Student: What is the target, and where does the antibody sit on it?

Tutor: It is a zinc-responsive transcriptional regulator from Gammaproteobacteria. The site is mostly helices and adjoining loops, with hydrophobic side chains lying among charged ones. All structures and outcomes here come from computation, and none has been measured.

Student: The target sequence is: MYKIGELAKLSGLTVETLHFYERKGLLVPTARGENLYRMYSKQDLARLRFIQRAKQAGLSIKDILELLTLREHAETASCNDVSNVVGQKLAKVQQQLAELKAFETTLKTLHDACCGGEESARSCSILKALDDAIE

The starting antibody Fv is: VH: EVQLVQSGAEVKKPGESLKISCKGSGYTSPYDYIGWVRQMPGKGLEWMGDIYVHYSVAYYSEKFKVQVTISADKSISTAYLQWSSLKASDTAMYYCARADQLEVLAYDYWGQGTLVTVSS VL: DIVMTQTPLSLSVTPGQPASISCRSSQSLLNDFGLNSLHWYLQKPGQSPQLLIYEASNRFEGVPDRFSGSGSGTDFTLKISRVEAEDVGVYYCMQDLSRPPTFGQGTKVEIK

The two are predicted to dock like this:
């Protein structure tokens, strides 16, 4: 079990960010007695790591919340409804992946155009290829 | 249609207890939280605290932390604001408001308000 | 606590004219997702507050397009392009980035 300061250290996030996540439901509160400190588990740390990966994949707060609450939604939704929510998030991630792969190809082309010589950067083949790619 | 319906106006004496309610309807998600906001006569809005209804976890403003208790009954979609001992300075309008965790991440729907009058 | 300062505190507007309300926070309201945790509410006379704008610039459903929000960080503005009689009331900005959430003092808008 961790206090909020320990959780912040382990996750690489600030205490202020963790409080924001709690406020918005990204970090699910553990039920406590009125006088107990807020304590966090290894599951909370795993949840934070999931949030960070999803954020890096371009998912919004709403997207992440929908994924994090799938179990609770399943009590009131059909299997098809759950599948549709997951499918929408999958499509978003697939689109991001395709865009990254396309830009990887662009950068590889620019890098492969490098002459590697001691010539001026003005005449560098990478800069010329970038000018062509922008046009 | 999302609605928050609060319990009726209260007239109380100092030292009495009080529990007011906020019942939600027109939505099925248990993942909202209900906030309580005080408005003293002729004054602005003050956040008192809120409760994550699904988990029954309450958060308080430091100003109100020892003065009120916030609770919820998930089975009837109702949140509560409770005083153990009212003071005349508790005379105010009290609003509840919800934020839907999965829709708008802000208080989007508000109750009609409960006027609490505390006088000797 | 994050202090929210509204200006002006009172505004008297000829019907059909624009109105502008400023809200300044004591610290940046930009969150970890790059969104501003700043919301605008209208409390009409004798009514509960109602959400107008969330996350600085998004109109809530059913809010007329004459209402717009802008700004980022510490400085935010609510604009009404043409004030109508039904827009009379007190406008509040509110932040929910940091605990506790806090409101501005309110701006009373009247028709002259």

How do we name the residues?

Tutor: H: marks the heavy chain and L: the light chain, while target residues have no prefix. Numbering is sequential along each chain.

Student: L:F33 in CDR-L1 rests against Y21, L26, K55, I61 and I64. With L:F33L, would the antibody hold the target more firmly?

Tutor: No, it is predicted to hold far less firmly, so the start remains the best design so far. The variant has no reliable pose. Leucine keeps the hydrophobic character, but probably cannot fill this pocket as a flat aromatic ring does.

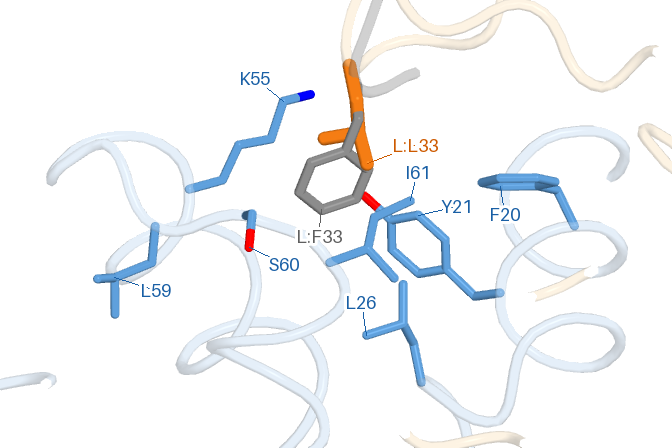
L:F33L laid onto the earlier pose near Y21, L26, K55 and I61, with the old side chain gray, the new one orange and target residues blue. Here and below, any dashes link polar atoms that lie close in one sampled model; the text goes by what most predictions agree on, which may be fewer bonds.

Student: H:Y33 in CDR-H1 only grazes R23 and K24. How does H:Y33A compare with the best design so far?

Tutor: Predicted binding is about the same, and the replacement is not kept. Alanine makes no lasting contact, but H:Y52 gains hydrogen bonds to the backbone of E22 and R23, and H:Q101 meets K24. Either the ring contributes little here or these contacts compensate.

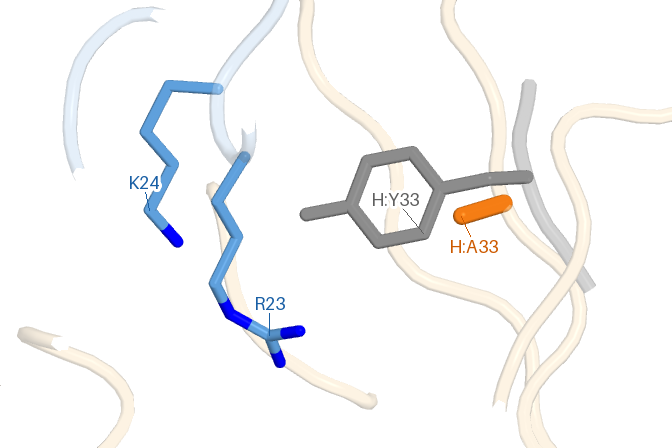
H:Y33A beside target R23 and K24.

Student: H:Y31 touches E72 and H73, hydrogen bonding to the latter's backbone, and H:E103 brushes K62. L:D32 contacts T17, hydrogen bonds to Y21, and holds K55 by a salt bridge and a backbone hydrogen bond. Is H:Y31H + H:E103D + L:D32K favourable?

Tutor: No, it is computed to be strongly unfavourable and is dropped. No dependable pose emerges. Putting a positive charge where aspartate pairs with K55 is a plausible cause, though this design cannot separate the three replacements.

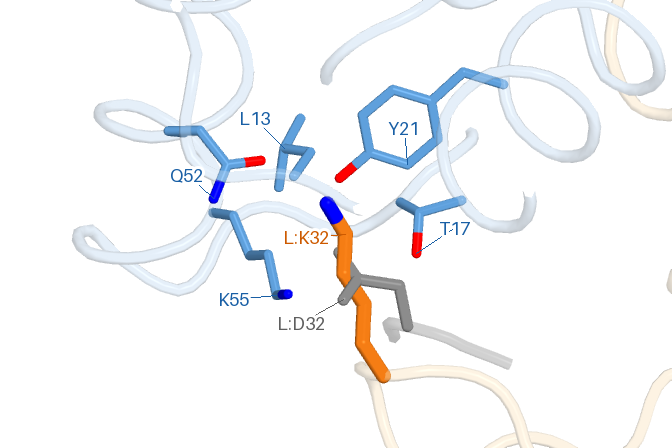
L:D32K laid onto the earlier pose near target T17, Y21, Q52 and K55.

Student: In CDR-H2, H:Y55 lies against V28 and H:Y59 against P29, while L:N31 touches F20. Would H:Y55V + H:Y59R + L:N31Y give a firmer hold?

Tutor: No, the predicted hold is much weaker, so we stay with the start. Without a trustworthy pose, the contacts cannot explain it. Losing aromatic cover over V28 and P29 could hurt, as could extra bulk beside F20.

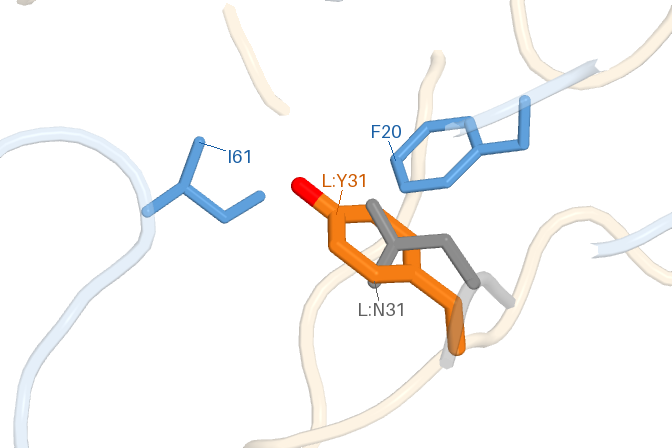
L:N31Y laid onto the earlier pose beside target F20 and I61.

Student: How does H:Y31T compare, replacing just the tyrosine that meets E72 and H73?

Tutor: It is expected to bind much as the start does, and is not carried forward. Threonine touches T69 instead. H:Y33 and L:R99 both settle against R23, the latter bringing like charges close. The original contacts of H:Y31 appear dispensable.

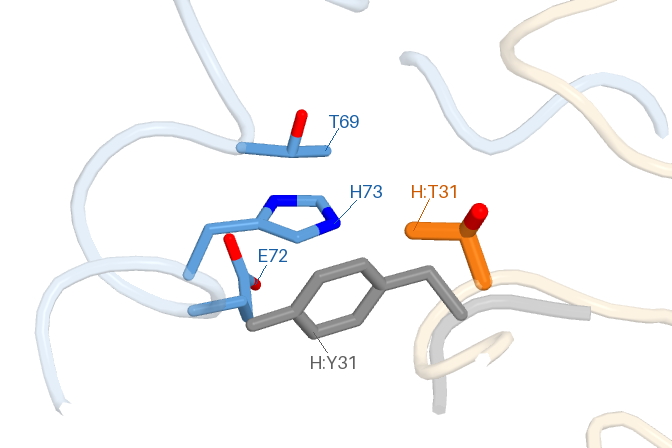
H:Y31T with target T69, E72 and H73.

Student: Back at L:F33, among Y21, L26, K55, I61 and I64, is L:F33Y a favourable replacement?

Tutor: No, the prediction is unfavourable, and phenylalanine stays. The variant cannot be placed with confidence. Tyrosine adds only a hydroxyl, which suggests that this largely nonpolar pocket lacks room for it or makes it costly to bury.

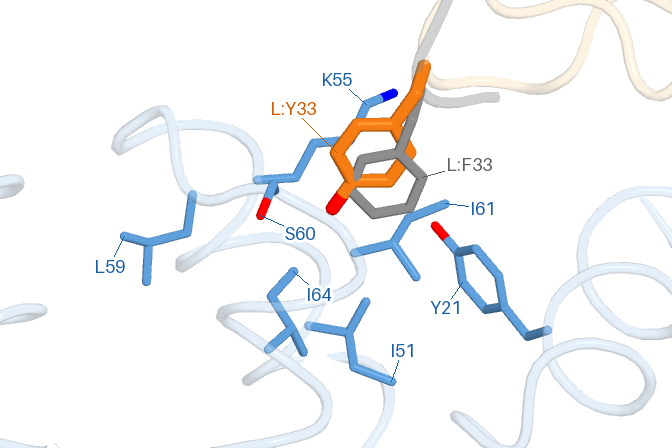
L:F33Y among target Y21, K55, L59, I61 and I64.

Student: With L:F33W in that same pocket, would the antibody grip more firmly?

Tutor: No, far less firmly in the prediction, so it is set aside. Again the pose is uncertain, but tryptophan is probably too large. With leucine and tyrosine also faring worse, the pocket seems to select for shape as well as hydrophobicity.

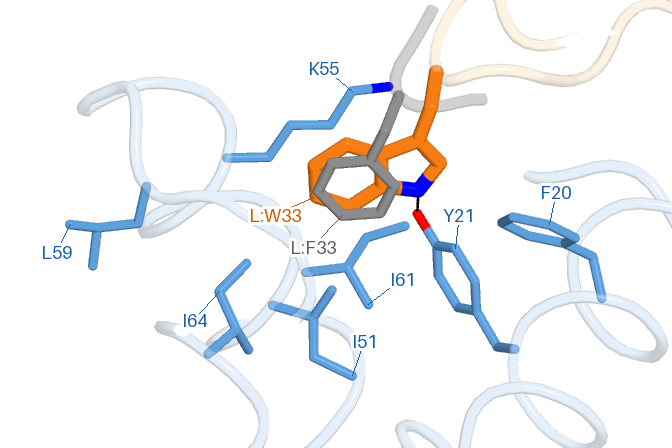
L:F33W among target F20, Y21, K55, I61 and I64.

Student: H:S29 has no stable target contact. In CDR-H3, H:L102 rests on L65 and E66, and H:Y107 hydrogen bonds to R23. How does H:S29G + H:L102I + H:Y107F compare?

Tutor: Modelled binding is about level with the start, which we retain. Glycine makes no steady contact, isoleucine shifts to K62, and phenylalanine, lacking the hydroxyl, only skims R23. H:Y31 leaves E72, while H:Y52 bonds to the backbone of E22 and R23 and H:Q101 meets K24. Gains and losses may cancel.

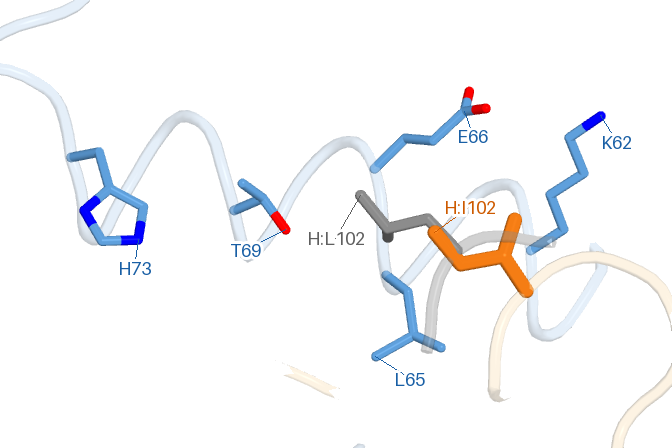
H:L102I near target K62, L65 and E66.

Student: L:R99 in CDR-L3 forms a salt bridge with E22. Is L:R99N favourable for binding?

Tutor: Yes, it is predicted to be favourable, and this becomes the best design so far. Asparagine lies against R23 and hydrogen bonds to it. H:Q101 gains contact with K24, while H:Y31 loses E72 and H:Y107 loses its bond to R23. Arginine's attraction to E22 may be offset by the positive R23 next door, which a neutral amide can engage without repulsion.

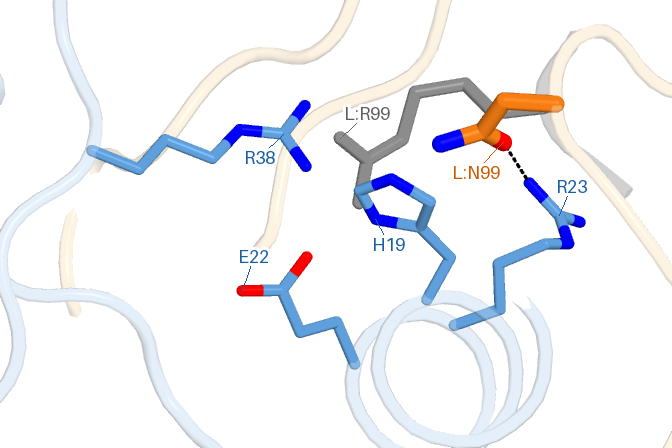
L:R99N with target H19, E22, R23 and R38.

Student: In this design, H:Y33 touches R23 and hydrogen bonds to the E22 backbone. H:Y55 still meets V28, and L:F33 occupies its pocket. Would H:Y33W + H:Y55K + L:F33Y hold more firmly?

Tutor: No, the computed hold is weaker, so only L:R99N goes forward. Tryptophan and lysine make just glancing contacts, although H:H54 reaches E72 and H:V57 reaches V28. L:Y33 touches K55, S60 and I61 and bonds to the L59 backbone, but gives up Y21, L26 and I64. Its hydroxyl may draw the ring out of position. That fits L:F33Y alone, though the heavy-chain replacements may also contribute.

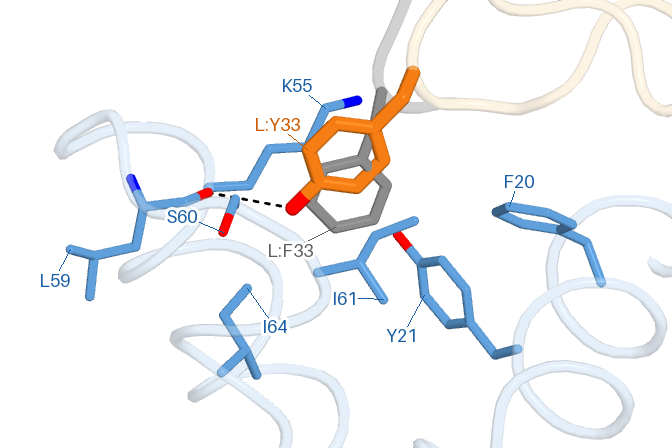
L:F33Y with target Y21, K55, L59, S60, I61 and I64.

Student: How does H:Y33F compare, given that the tyrosine contacts R23 and bonds to the E22 backbone?

Tutor: It is predicted to bind more tightly, and joins L:R99N in the best design so far. The hydrogen bond goes, the ring settles on G25, and H:V57 gains contact with P29. Glycine leaves its backbone exposed, and a plain ring may fit there better than one carrying a hydroxyl. Alanine, neutral in the starting design, would offer no such packing.

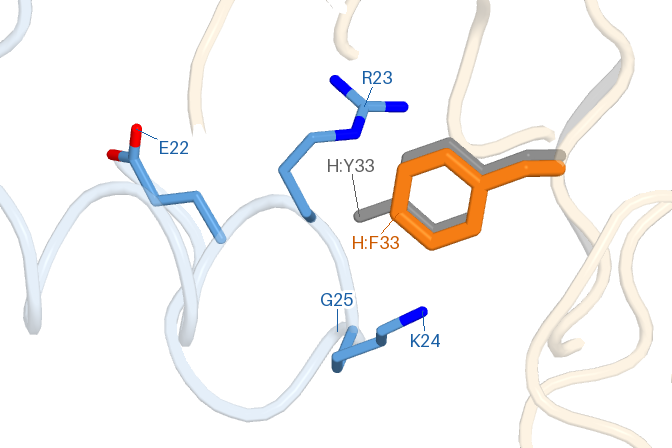
H:Y33F beside target E22, R23, K24 and G25.

Student: H:Y52 now covers G25 and V28. Is H:Y52L favourable?

Tutor: It is neutral in the prediction, so the best design so far is unchanged. Leucine keeps only V28. H:Y31 moves from T69 onto G25 and L65, and H:F33 picks up R23. Neighbouring rings seem to make up for the smaller side chain.

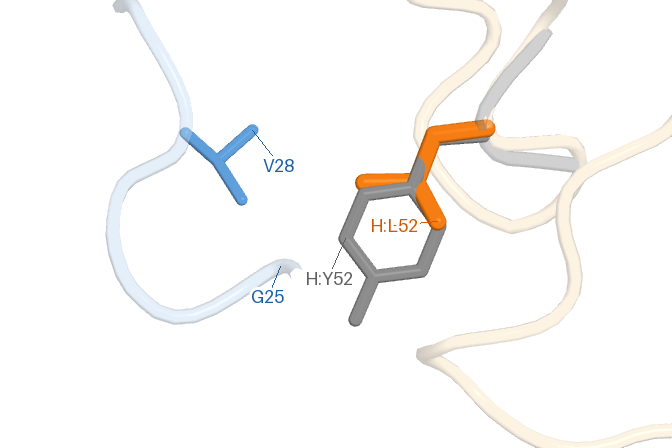
H:Y52L beside target G25 and V28.

Student: H:S56 has no steady contact, H:Q101 lies against K24 and L65, and L:N31 touches F20. With H:S56D + H:Q101T + L:N31Y, would the hold be firmer?

Tutor: No, it is expected to be far weaker, and none of these is kept. Aspartate finds no partner, and threonine hardly reaches K24, G25 or L65. The tyrosine contacts T17 and F20 and hydrogen bonds to T17, while L:F33 gains S60 and L:L35 gains I61. However, L:D32 loses T17 and its backbone bond to K55, and H:L105 loses its backbone bond to K24. The tyrosine may displace its neighbour, or threonine may be too short; neither effect is isolated.

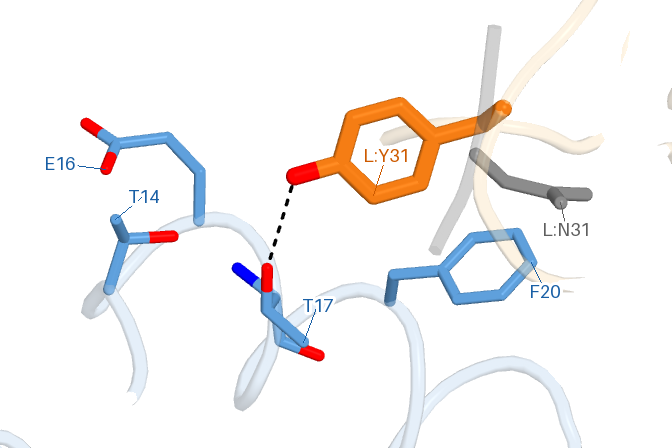
L:N31Y near target T14, E16, T17 and F20.

Student: H:D32 makes no lasting contact, and H:Y52 covers G25 and V28. H:L105 touches K24 and I61, with a backbone hydrogen bond to K24. How does H:D32L + H:Y52L + H:L105G compare?

Tutor: Predicted binding is tighter, and all three are kept. H:L32 has no steady contact, H:L52 rests on V28, and H:G105 scarcely meets K24. H:Y31 shifts its packing from T69 to G25 and L65 and bonds to the L65 backbone, while L:D96 loses its salt bridge with K24. Since H:Y52L alone is neutral, the gain presumably needs at least one of the others. The loops may settle differently, but the contacts do not clearly explain it.

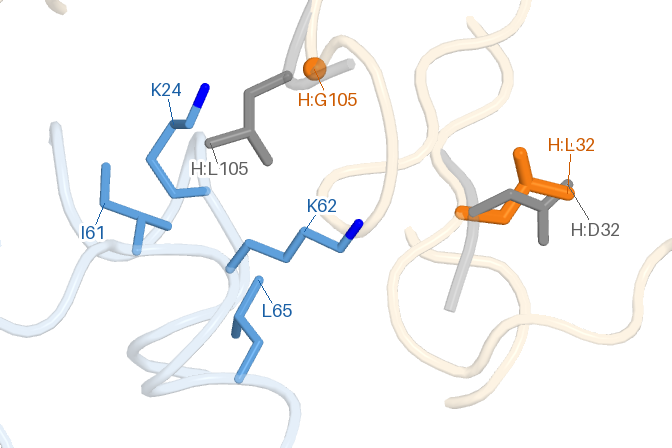
H:L105G and H:D32L with target K24, I61, K62 and L65.

Student: Which design is best overall?

Tutor: The one carrying H:D32L + H:Y33F + H:Y52L + H:L105G + L:R99N. It is predicted to bind far better than the start, and its interface is modelled with confidence. Its sequence is: VH: EVQLVQSGAEVKKPGESLKISCKGSGYTSPYLFIGWVRQMPGKGLEWMGDILVHYSVAYYSEKFKVQVTISADKSISTAYLQWSSLKASDTAMYYCARADQLEVGAYDYWGQGTLVTVSS VL: DIVMTQTPLSLSVTPGQPASISCRSSQSLLNDFGLNSLHWYLQKPGQSPQLLIYEASNRFEGVPDRFSGSGSGTDFTLKISRVEAEDVGVYYCMQDLSNPPTFGQGTKVEIK

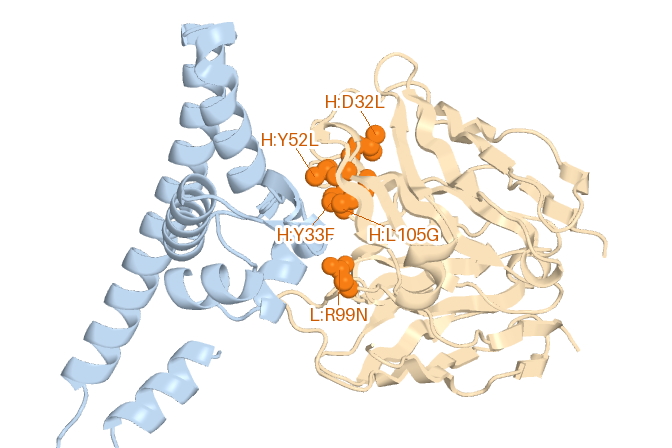
The whole final complex, with the target pale blue, the antibody pale orange and side chains that differ from the start as orange spheres.

Student: What does this target want from a binder?

Tutor: On the light chain, the predictions favour phenylalanine at L:33, against Y21, K55, I61 and I64. Beside it, the best design retains acidic L:D32 for K55 and Y21, and compact L:N31 against F20. Near R23, they favour a neutral hydrogen-bonding side chain at L:99, with H:D50 supplying the opposite charge.

On the heavy chain, they favour phenylalanine at H:33 over R23 and G25, and accept either leucine or tyrosine at H:52 against V28. H:Y55 and H:V57 also cover that loop, H:Q101 engages K24, and H:Y31 and H:L102 meet L65.

The clearest things to avoid are leucine, tyrosine and tryptophan at L:33. Lysine at L:32 and tyrosine at L:31 are also suspect, though they appear only alongside other replacements. Keeping every polar contact is unnecessary, since each predicted improvement gives up a salt bridge or hydrogen bond.